Substitutions in a minibinder against a ChrR-like cupin domain

A surface made largely of loops poses an awkward chemical problem: hydrophobic side chains lie among charges and exposed backbone, and a binder has to cover the greasy parts without stranding polar groups away from water. The target here, a ChrR-like cupin domain-containing protein, offers such a site to a helical minibinder of 70 residues. All structures and outcomes below are computed rather than measured, so real binding may differ.

Target sequence: MRKPELEFHLPDAPWTAPPAAGPGVEERVLAEDPERGCRTALVRWAPGTDTSDQGVARHDFWEEVYLVEGTLHDLTLNQTFTTGMYACRPPNMPHGPWTTETGVTMLVITYP

Starting binder: ESRAAKRARLERQLADVQAKLKKLRKANAARRASGKGSPEERAEATRRYKSNVQPLFKENDYLRRELAEL

Predicted complex (target, then binder):
Amino acid sequence: MRKPELEFHLPDAPWTAPPAAGPGVEERVLAEDPERGCRTALVRWAPGTDTSDQGVARHDFWEEVYLVEGTLHDLTLNQTFTTGMYACRPPNMPHGPWTTETGVTMLVITYP
Amino acid sequence: ESRAAKRARLERQLADVQAKLKKLRKANAARRASGKGSPEERAEATRRYKSNVQPLFKENDYLRRELAEL
């Protein structure tokens, strides 16, 4: 199934907590095509979220992230990123792990 | 150094780094949960934690990469 045809609208999908994500992580899927592996979602992390038990992440798909609101700290780089910043991660790019003192909301787009 | 010996060495080094990280994360989580300290003391403790774990996360990623290339 391809991503749907969607004009500007207020998303009404519920925030859900994926089982594999640690506590404080929720997502709202905006559009997806599971057969092609394409997904666009809002992801939010509660204040105090820390993904250090997951280590440095790598995955075999593209990931683009726009920071809609809040801050995100990369524990490997020891750098804090904030609202308005953008990342484009090709397959296997190392990133994280992360903390957020304020919480953060991100627009996350993933595809092969 | 043989491929088998190198793998064993990297695995030991990785386990050591992961043990250090686990100890630091546990201590930091307990400190944060306690709520102890002034806002300034808590900010300093957070900065110190971030500084202490940074080299360990770098080493962890390096070791994982080396193992994947064997």
């Amino acid at each position: 199934m391809r991503k749907p045809e969607l004009e500007f609208h207020l998303p009404d999908a519920p925030w859900t907590a994926p089982p594999a994500a640690g506590p404080g992580v929720e997502e709202r899927v905006l559009a997806e095509d599971p057969e092609r592996g394409c997904r666009t979602a809002l992801v939010r992390w509660a204040p105090g979220t820390d993904t250090s038990d997951q280590g440095v992440a790598r995955h075999d798909f593209w990931e683009e992230v726009y920071l809609v609101e809040g801050t995100l700290h990369d524990l490997t780089l020891n750098q804090t990123f904030t609202t308005g910043m953008y990342a484009c991660r090709p397959p296997n790019m190392p990133h994280g792990p992360w903390t957020t003192e304020t919480g953060v909301t991100m627009l996350v787009i993933t595809y092969p | 150094e043989s491929r088998a010996a190198k793998r064993a060495r990297l695995e030991r080094q990785l386990a050591d780094v992961q043990a250090k990280l686990k100890k630091l994360r546990k201590a930091n989580a307990a400190r944060r949960a306690s709520g102890k300290g002034s806002p300034e003391e808590r900010a300093e403790a957070t900065r110190r934690y971030k500084s202490n774990v940074q080299p360990l996360f770098k080493e962890n990623d390096y070791l994982r990469r080396e193992l994947a290339e064997l």

Each mutant is made from the best design so far, called the template, and compared with it. Target residues are labelled as such, and all others belong to the binder.

1. F57H/R64F changes helix 2 of the starting design, which has no reliable placement on the target and so no contacts to assign. Predicted affinity is lower. The mutant is not placed reliably either, leaving the loss unexplained.

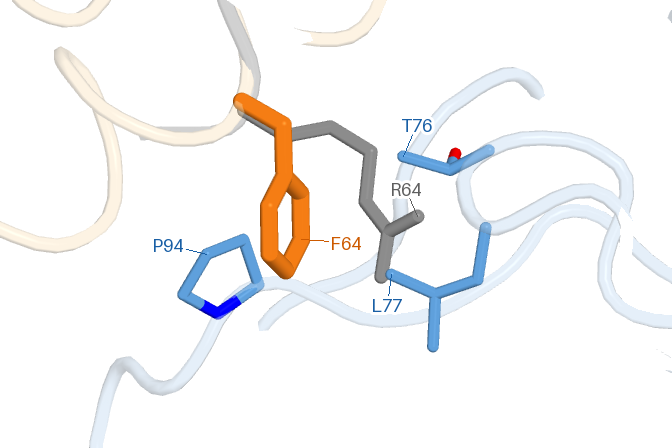
R64F near target T76, L77 and P94, with the old side chain in gray, the new one in orange and target residues in blue. Dashes in these pictures mark polar contacts in a single prediction; the text goes by what most predictions agree on, which may be fewer bonds.

2. K50I/V53A removes a charge from helix 2 and shortens a nearby hydrophobic side chain, neither with known partners. The mutant has lower predicted affinity. Its position on the target is too uncertain to suggest a cause.

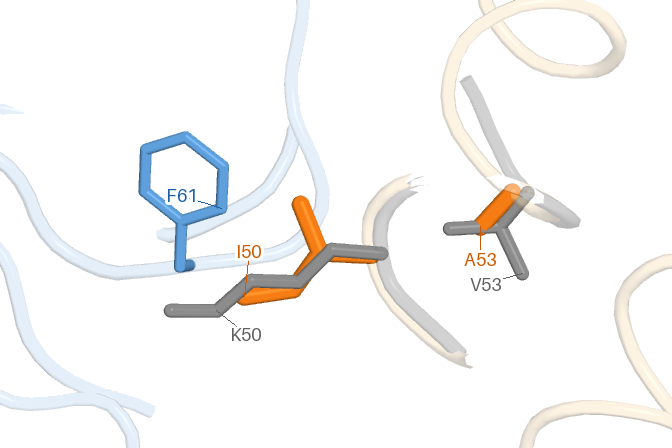
K50I and V53A, shown with target F61.

3. Q54E/R64T makes helix 2 more negative, again at positions whose contacts are undefined. Predicted affinity falls. No dependable binding mode emerges to show whether charge is responsible.

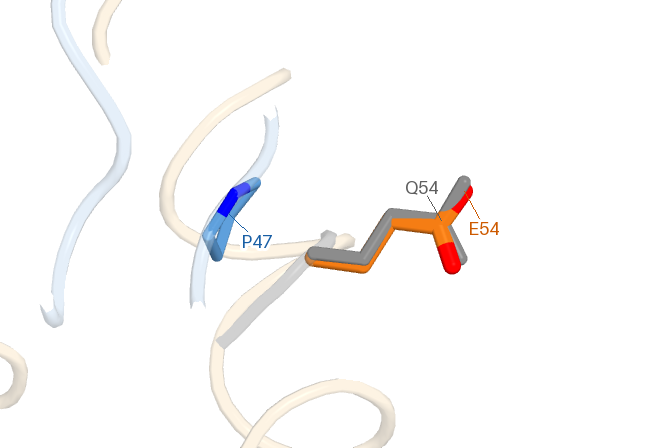
Q54E, shown with target P47.

4. R65D reverses a charge near the end of helix 2, where the arginine has no established partner. Predicted affinity is essentially unchanged, and the starting design remains the template. With neither design docked convincingly, this says little about what position 65 prefers in a formed interface.

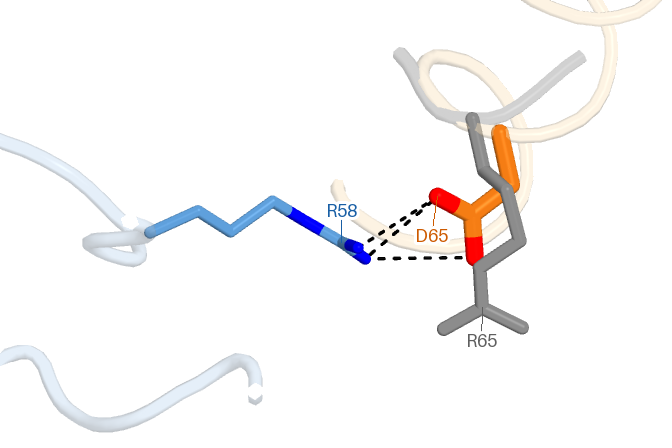
R65D, shown with target R58.

5. F57E/R64K replaces an aromatic ring with an acid and an arginine with lysine, both still without assignable contacts. The pair gives lower predicted affinity. The complex stays ill defined and offers no structural reason.

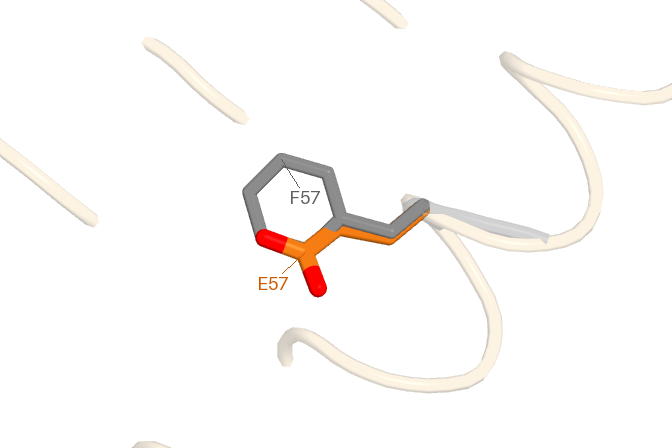
F57E, with no target residue near enough to be drawn.

6. R32K exchanges one positive side chain for another in helix 1, where the arginine's contacts are unknown. Predicted affinity is much higher, and the mutant becomes the template. The binder now has a well-defined placement, although K32 itself only grazes target E101. So light a contact hardly explains the gain; the effect may be indirect, perhaps through how the helices settle against the site.

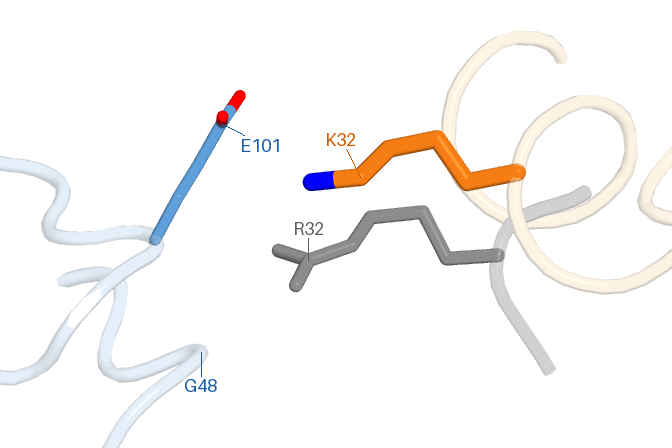
R32K, shown with target G48 and E101.

7. Q54W/D61L puts hydrophobic side chains at two polar positions of helix 2. In the template, Q54 hydrogen-bonds to the backbone of target T76 and L77 and rests against target T76 and N78, while D61 touches target V56 and forms a salt bridge with target R58. Predicted affinity drops sharply. The binder no longer docks reliably, plausibly because leucine cannot keep the salt bridge and tryptophan is too bulky, though the two effects cannot be separated.

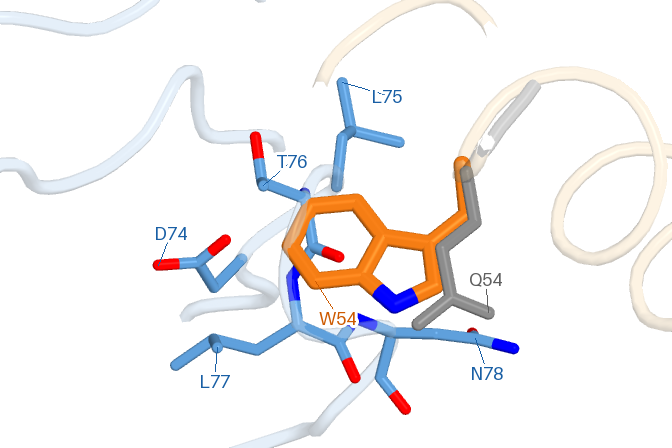
Q54W beside target D74, L75, T76, L77 and N78.

8. K58E/R65K alters K58, which lies against target T76, and R65, which presses on target R58 despite their like charges. The result is a much lower predicted affinity, with no dependable placement. Since R65K preserves charge, the reversal at 58 is the more obvious suspect, but R32K has shown that a conservative exchange can matter greatly.

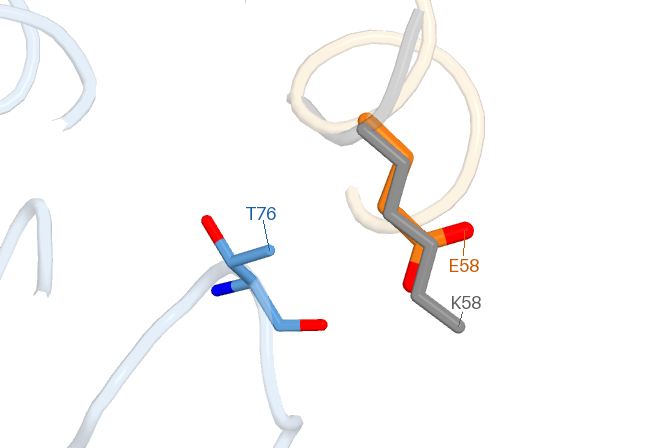
K58E beside target T76.

9. K36E/Q54S reverses the charge of a loop residue with no lasting target contact and shortens the glutamine that reaches target T76, L77 and N78. Predicted affinity rises, and both substitutions enter the template. S54 keeps a hydrogen bond to the backbone of target T76, F57 gains contact with that same threonine, and E36 stays free of steady contacts. A smaller polar residue may let the helix sit closer, although a contribution from the loop's charge is not excluded.

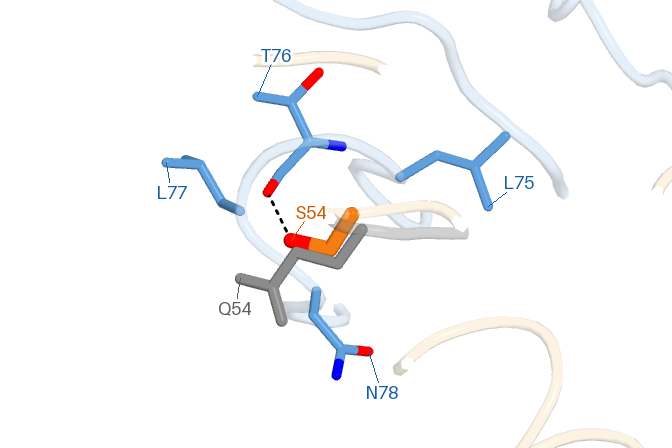
Q54S beside target L75, T76, L77 and N78.

10. V53L/R64S enlarges a valine that brushes target L75 and shortens an arginine that skims target Q54, G55 and V56. Predicted affinity is far lower. L53 now leans on target L75, and S64 has no steady partner. Elsewhere, F57 gains target V56, D61 moves from target V56 to target P94, and R65 leaves target R58. The helix appears to shift, so added local packing may come at the expense of the overall fit.

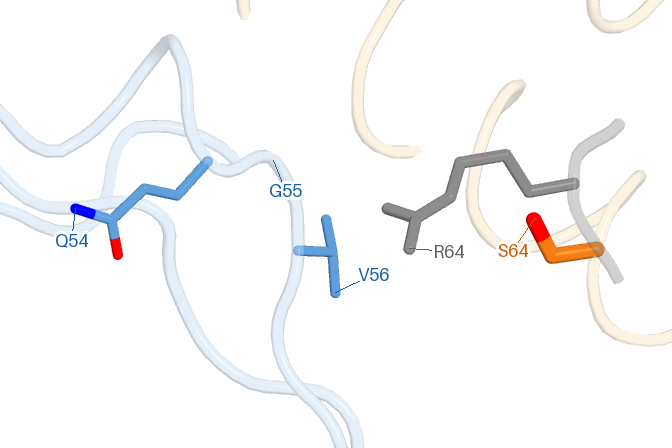
R64S beside target Q54, G55 and V56.

11. N60H/R65Q changes N60, which has no persistent contact, and neutralizes the arginine lying against target R58. This mutant shows higher predicted affinity and is carried forward as the template. Q65 still rests on target R58, while H60 finds no steady partner. Keeping the contact while relieving repulsion between positive charges is the likely benefit, but R65Q is not tested alone.

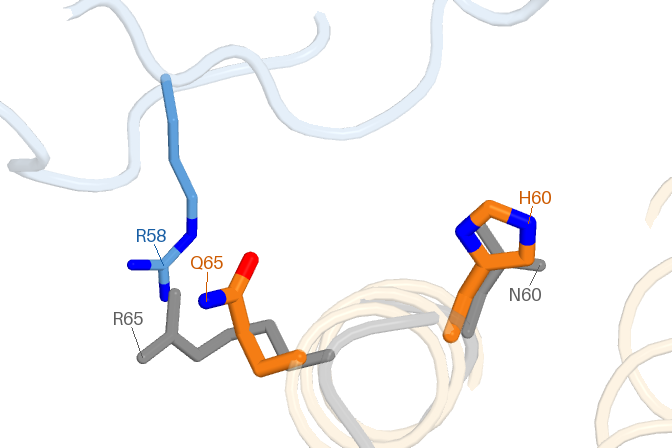
R65Q and N60H, shown with target R58.

12. D61Y/Q65D replaces the aspartate that touches target V56 and pairs with target R58, and puts an acid in place of the glutamine beside that arginine. Predicted affinity falls steeply. The binder adopts a different placement: Y61 hydrogen-bonds to the backbone of target G24, R44 and A46 and lies against target E26, R44 and A46, while D65 forms a salt bridge with target R44. These new contacts apparently do not make up for the arrangement that is lost.

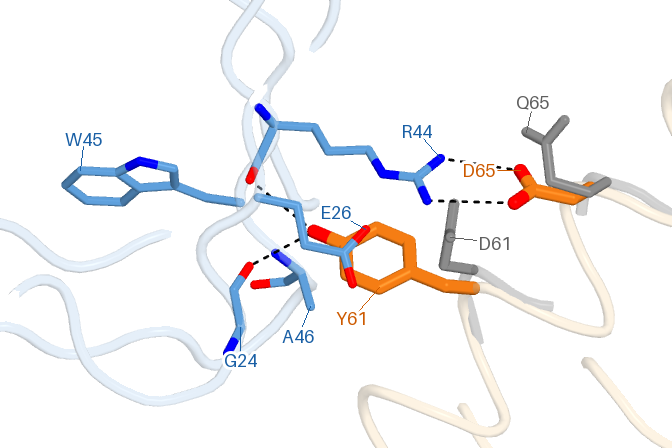
D61Y and Q65D, shown with target G24, E26, R44, W45 and A46.

13. K58E/Q65L reverses the charge next to target T76 and makes the side chain against target R58 hydrophobic. Much lower predicted affinity follows, and the docking becomes uncertain. K58E has now given this result with two different partners, which strengthens the case against an acid at 58, although both mutants also alter position 65.

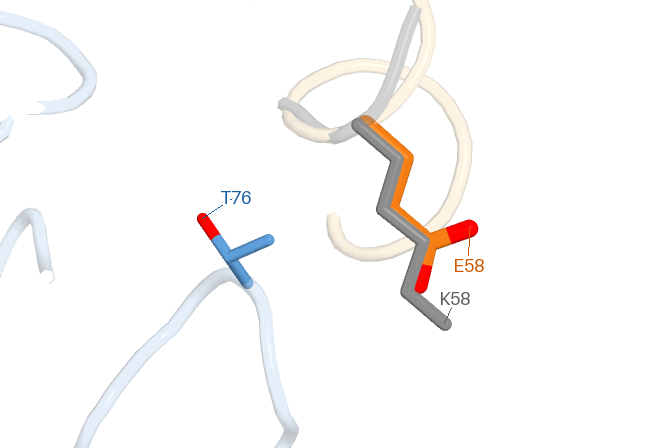
K58E, shown with target T76.

14. K50L/R64I replaces K50, which lies against target H73, and R64, which in the current template hydrogen-bonds to the backbone of target V56. Predicted affinity comes out lower. L50 maintains the contact with target H73, whereas I64 has no lasting contact. The lost backbone hydrogen bond is the simplest explanation, though removing two positive charges could also matter.

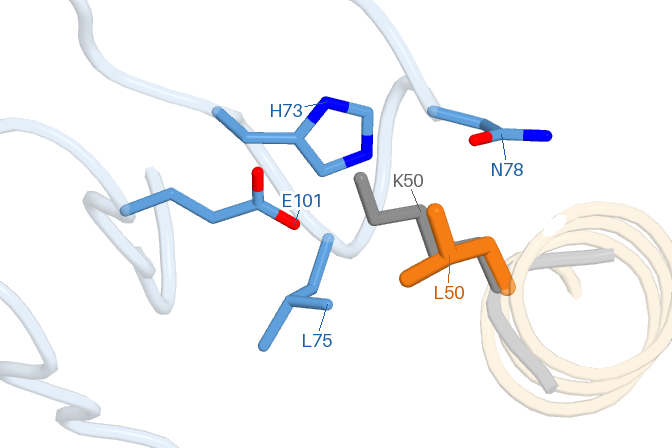
K50L beside target H73, L75, N78 and E101.

15. R25K/D61S changes the helix 1 arginine resting on target S52 and the aspartate paired with target R58. The mutant is lower in predicted affinity. K25 gains a hydrogen bond to target S52 and a salt bridge with target D53; S61 still touches target V56 and now hydrogen-bonds to target R58. F57 also reaches target V56, but R64 loses its backbone hydrogen bond and Q65 parts from target R58. The losses around position 61 probably outweigh the gains on helix 1.

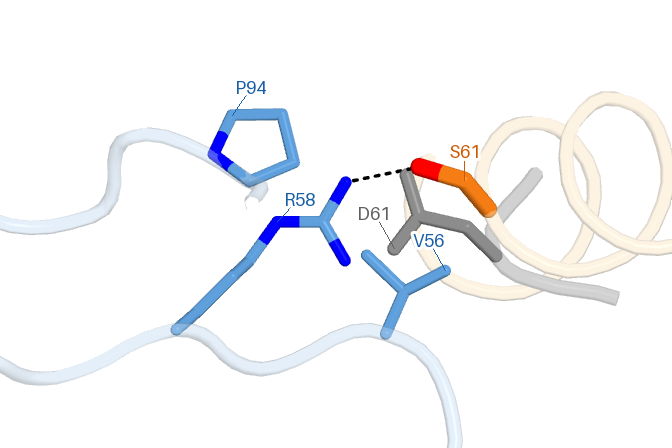
D61S beside target V56, R58 and P94.

16. F57Y adds a hydroxyl to the ring nestled among target S52, L75, T76 and P97. Predicted affinity holds about level, so the template keeps phenylalanine. Y57 retains target L75, T76 and P97 and trades target S52 for target V56. The ring seems to do the work, with no hydrogen bond to the target appearing for the hydroxyl.

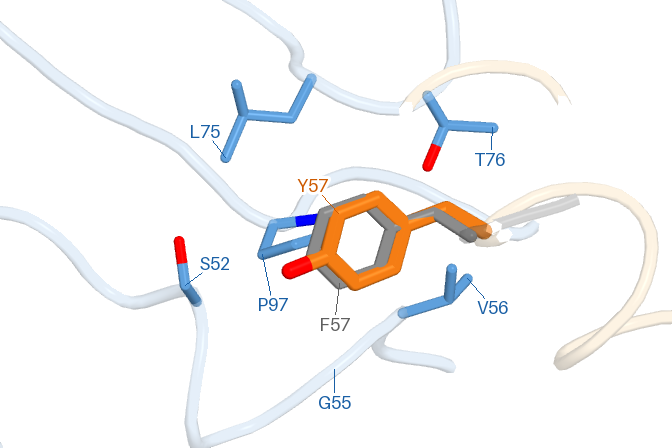
F57Y among target S52, G55, V56, L75, T76 and P97.

17. R25Q/Q65E removes the positive charge beside target S52 and introduces an acid beside target R58. There is a large fall in predicted affinity. The binder loses its defined placement, so no salt bridge can be assigned to E65, however attractive it looks on paper. Losing R25 may be costly, given that target D53 is nearby, but either substitution could be responsible.

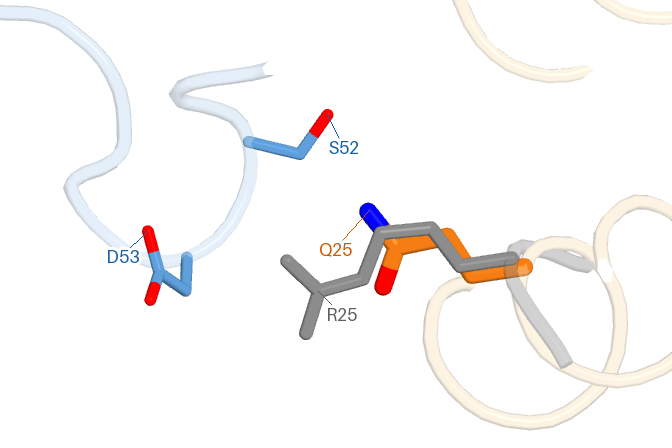
R25Q beside target S52 and D53.

18. F57M/D61H replaces the ring that contacts target S52, L75, T76 and P97, along with the aspartate bridging to target R58. Predicted affinity is lower than the template's. M57 loses target L75 while adding target G55 and V56, and H61 lies against target V56 and P94 without a salt bridge. Y49 gains a hydrogen bond to target D50 and V53 settles on target L75, but Q65 loses target R58. The rearranged contacts probably cannot replace the charge pair, the rigid ring, or both.

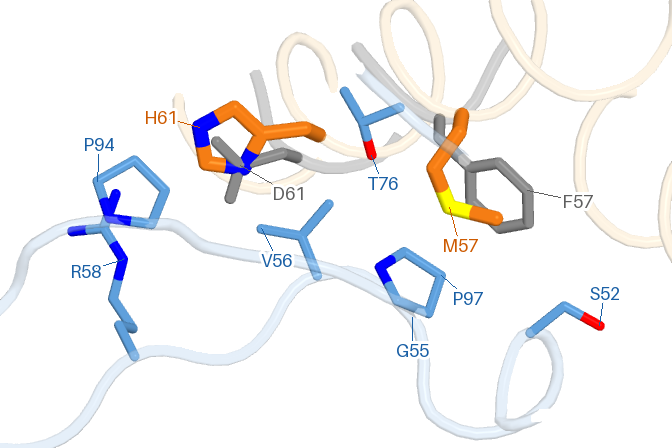
F57M and D61H among target S52, G55, V56, R58, T76, P94 and P97.

The best design is mutant 11, which carries R32K/K36E/Q54S/N60H/R65Q. Its predicted affinity is much higher than that of the starting design, and its interface is modelled with confidence.

Final binder: ESRAAKRARLERQLADVQAKLKKLRKANAARKASGEGSPEERAEATRRYKSNVSPLFKEHDYLRQELAEL

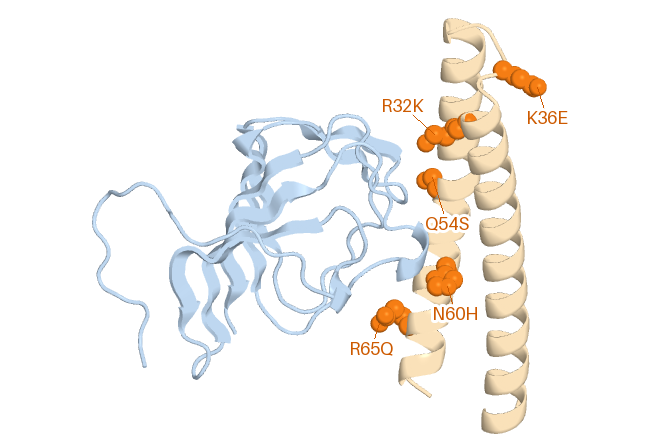
The whole final complex, with the target in pale blue, the binder in pale orange and side chains that differ from the start as orange spheres.

The predictions favor a binder that presents one face of helix 2 to the target's loops. At its center, position 57 suits an aromatic ring against target L75, T76 and P97, with phenylalanine and tyrosine about equal. A small polar residue at 54 hydrogen-bonds to the backbone of target T76. Target R58 is best met by aspartate at 61 and neutral glutamine at 65, while arginine at 64 reaches the backbone of target V56. The long, positive side chains of R25, K50 and K58 complete the interface against target S52, H73 and T76, respectively. Lysine is strongly favored over arginine at 32, although it makes little direct contact.

The predictions disfavor giving up the acid at 61, replacing R64, placing an acid at 58, or putting a bulky hydrophobic residue at 54. These cautions, like the preferences at 54 and 65, rest on paired substitutions and are less certain than the single changes at 32 and 57. Extra contacts are no guarantee of higher predicted affinity here, particularly when they come with a disturbance of the polar interactions around target V56 and R58.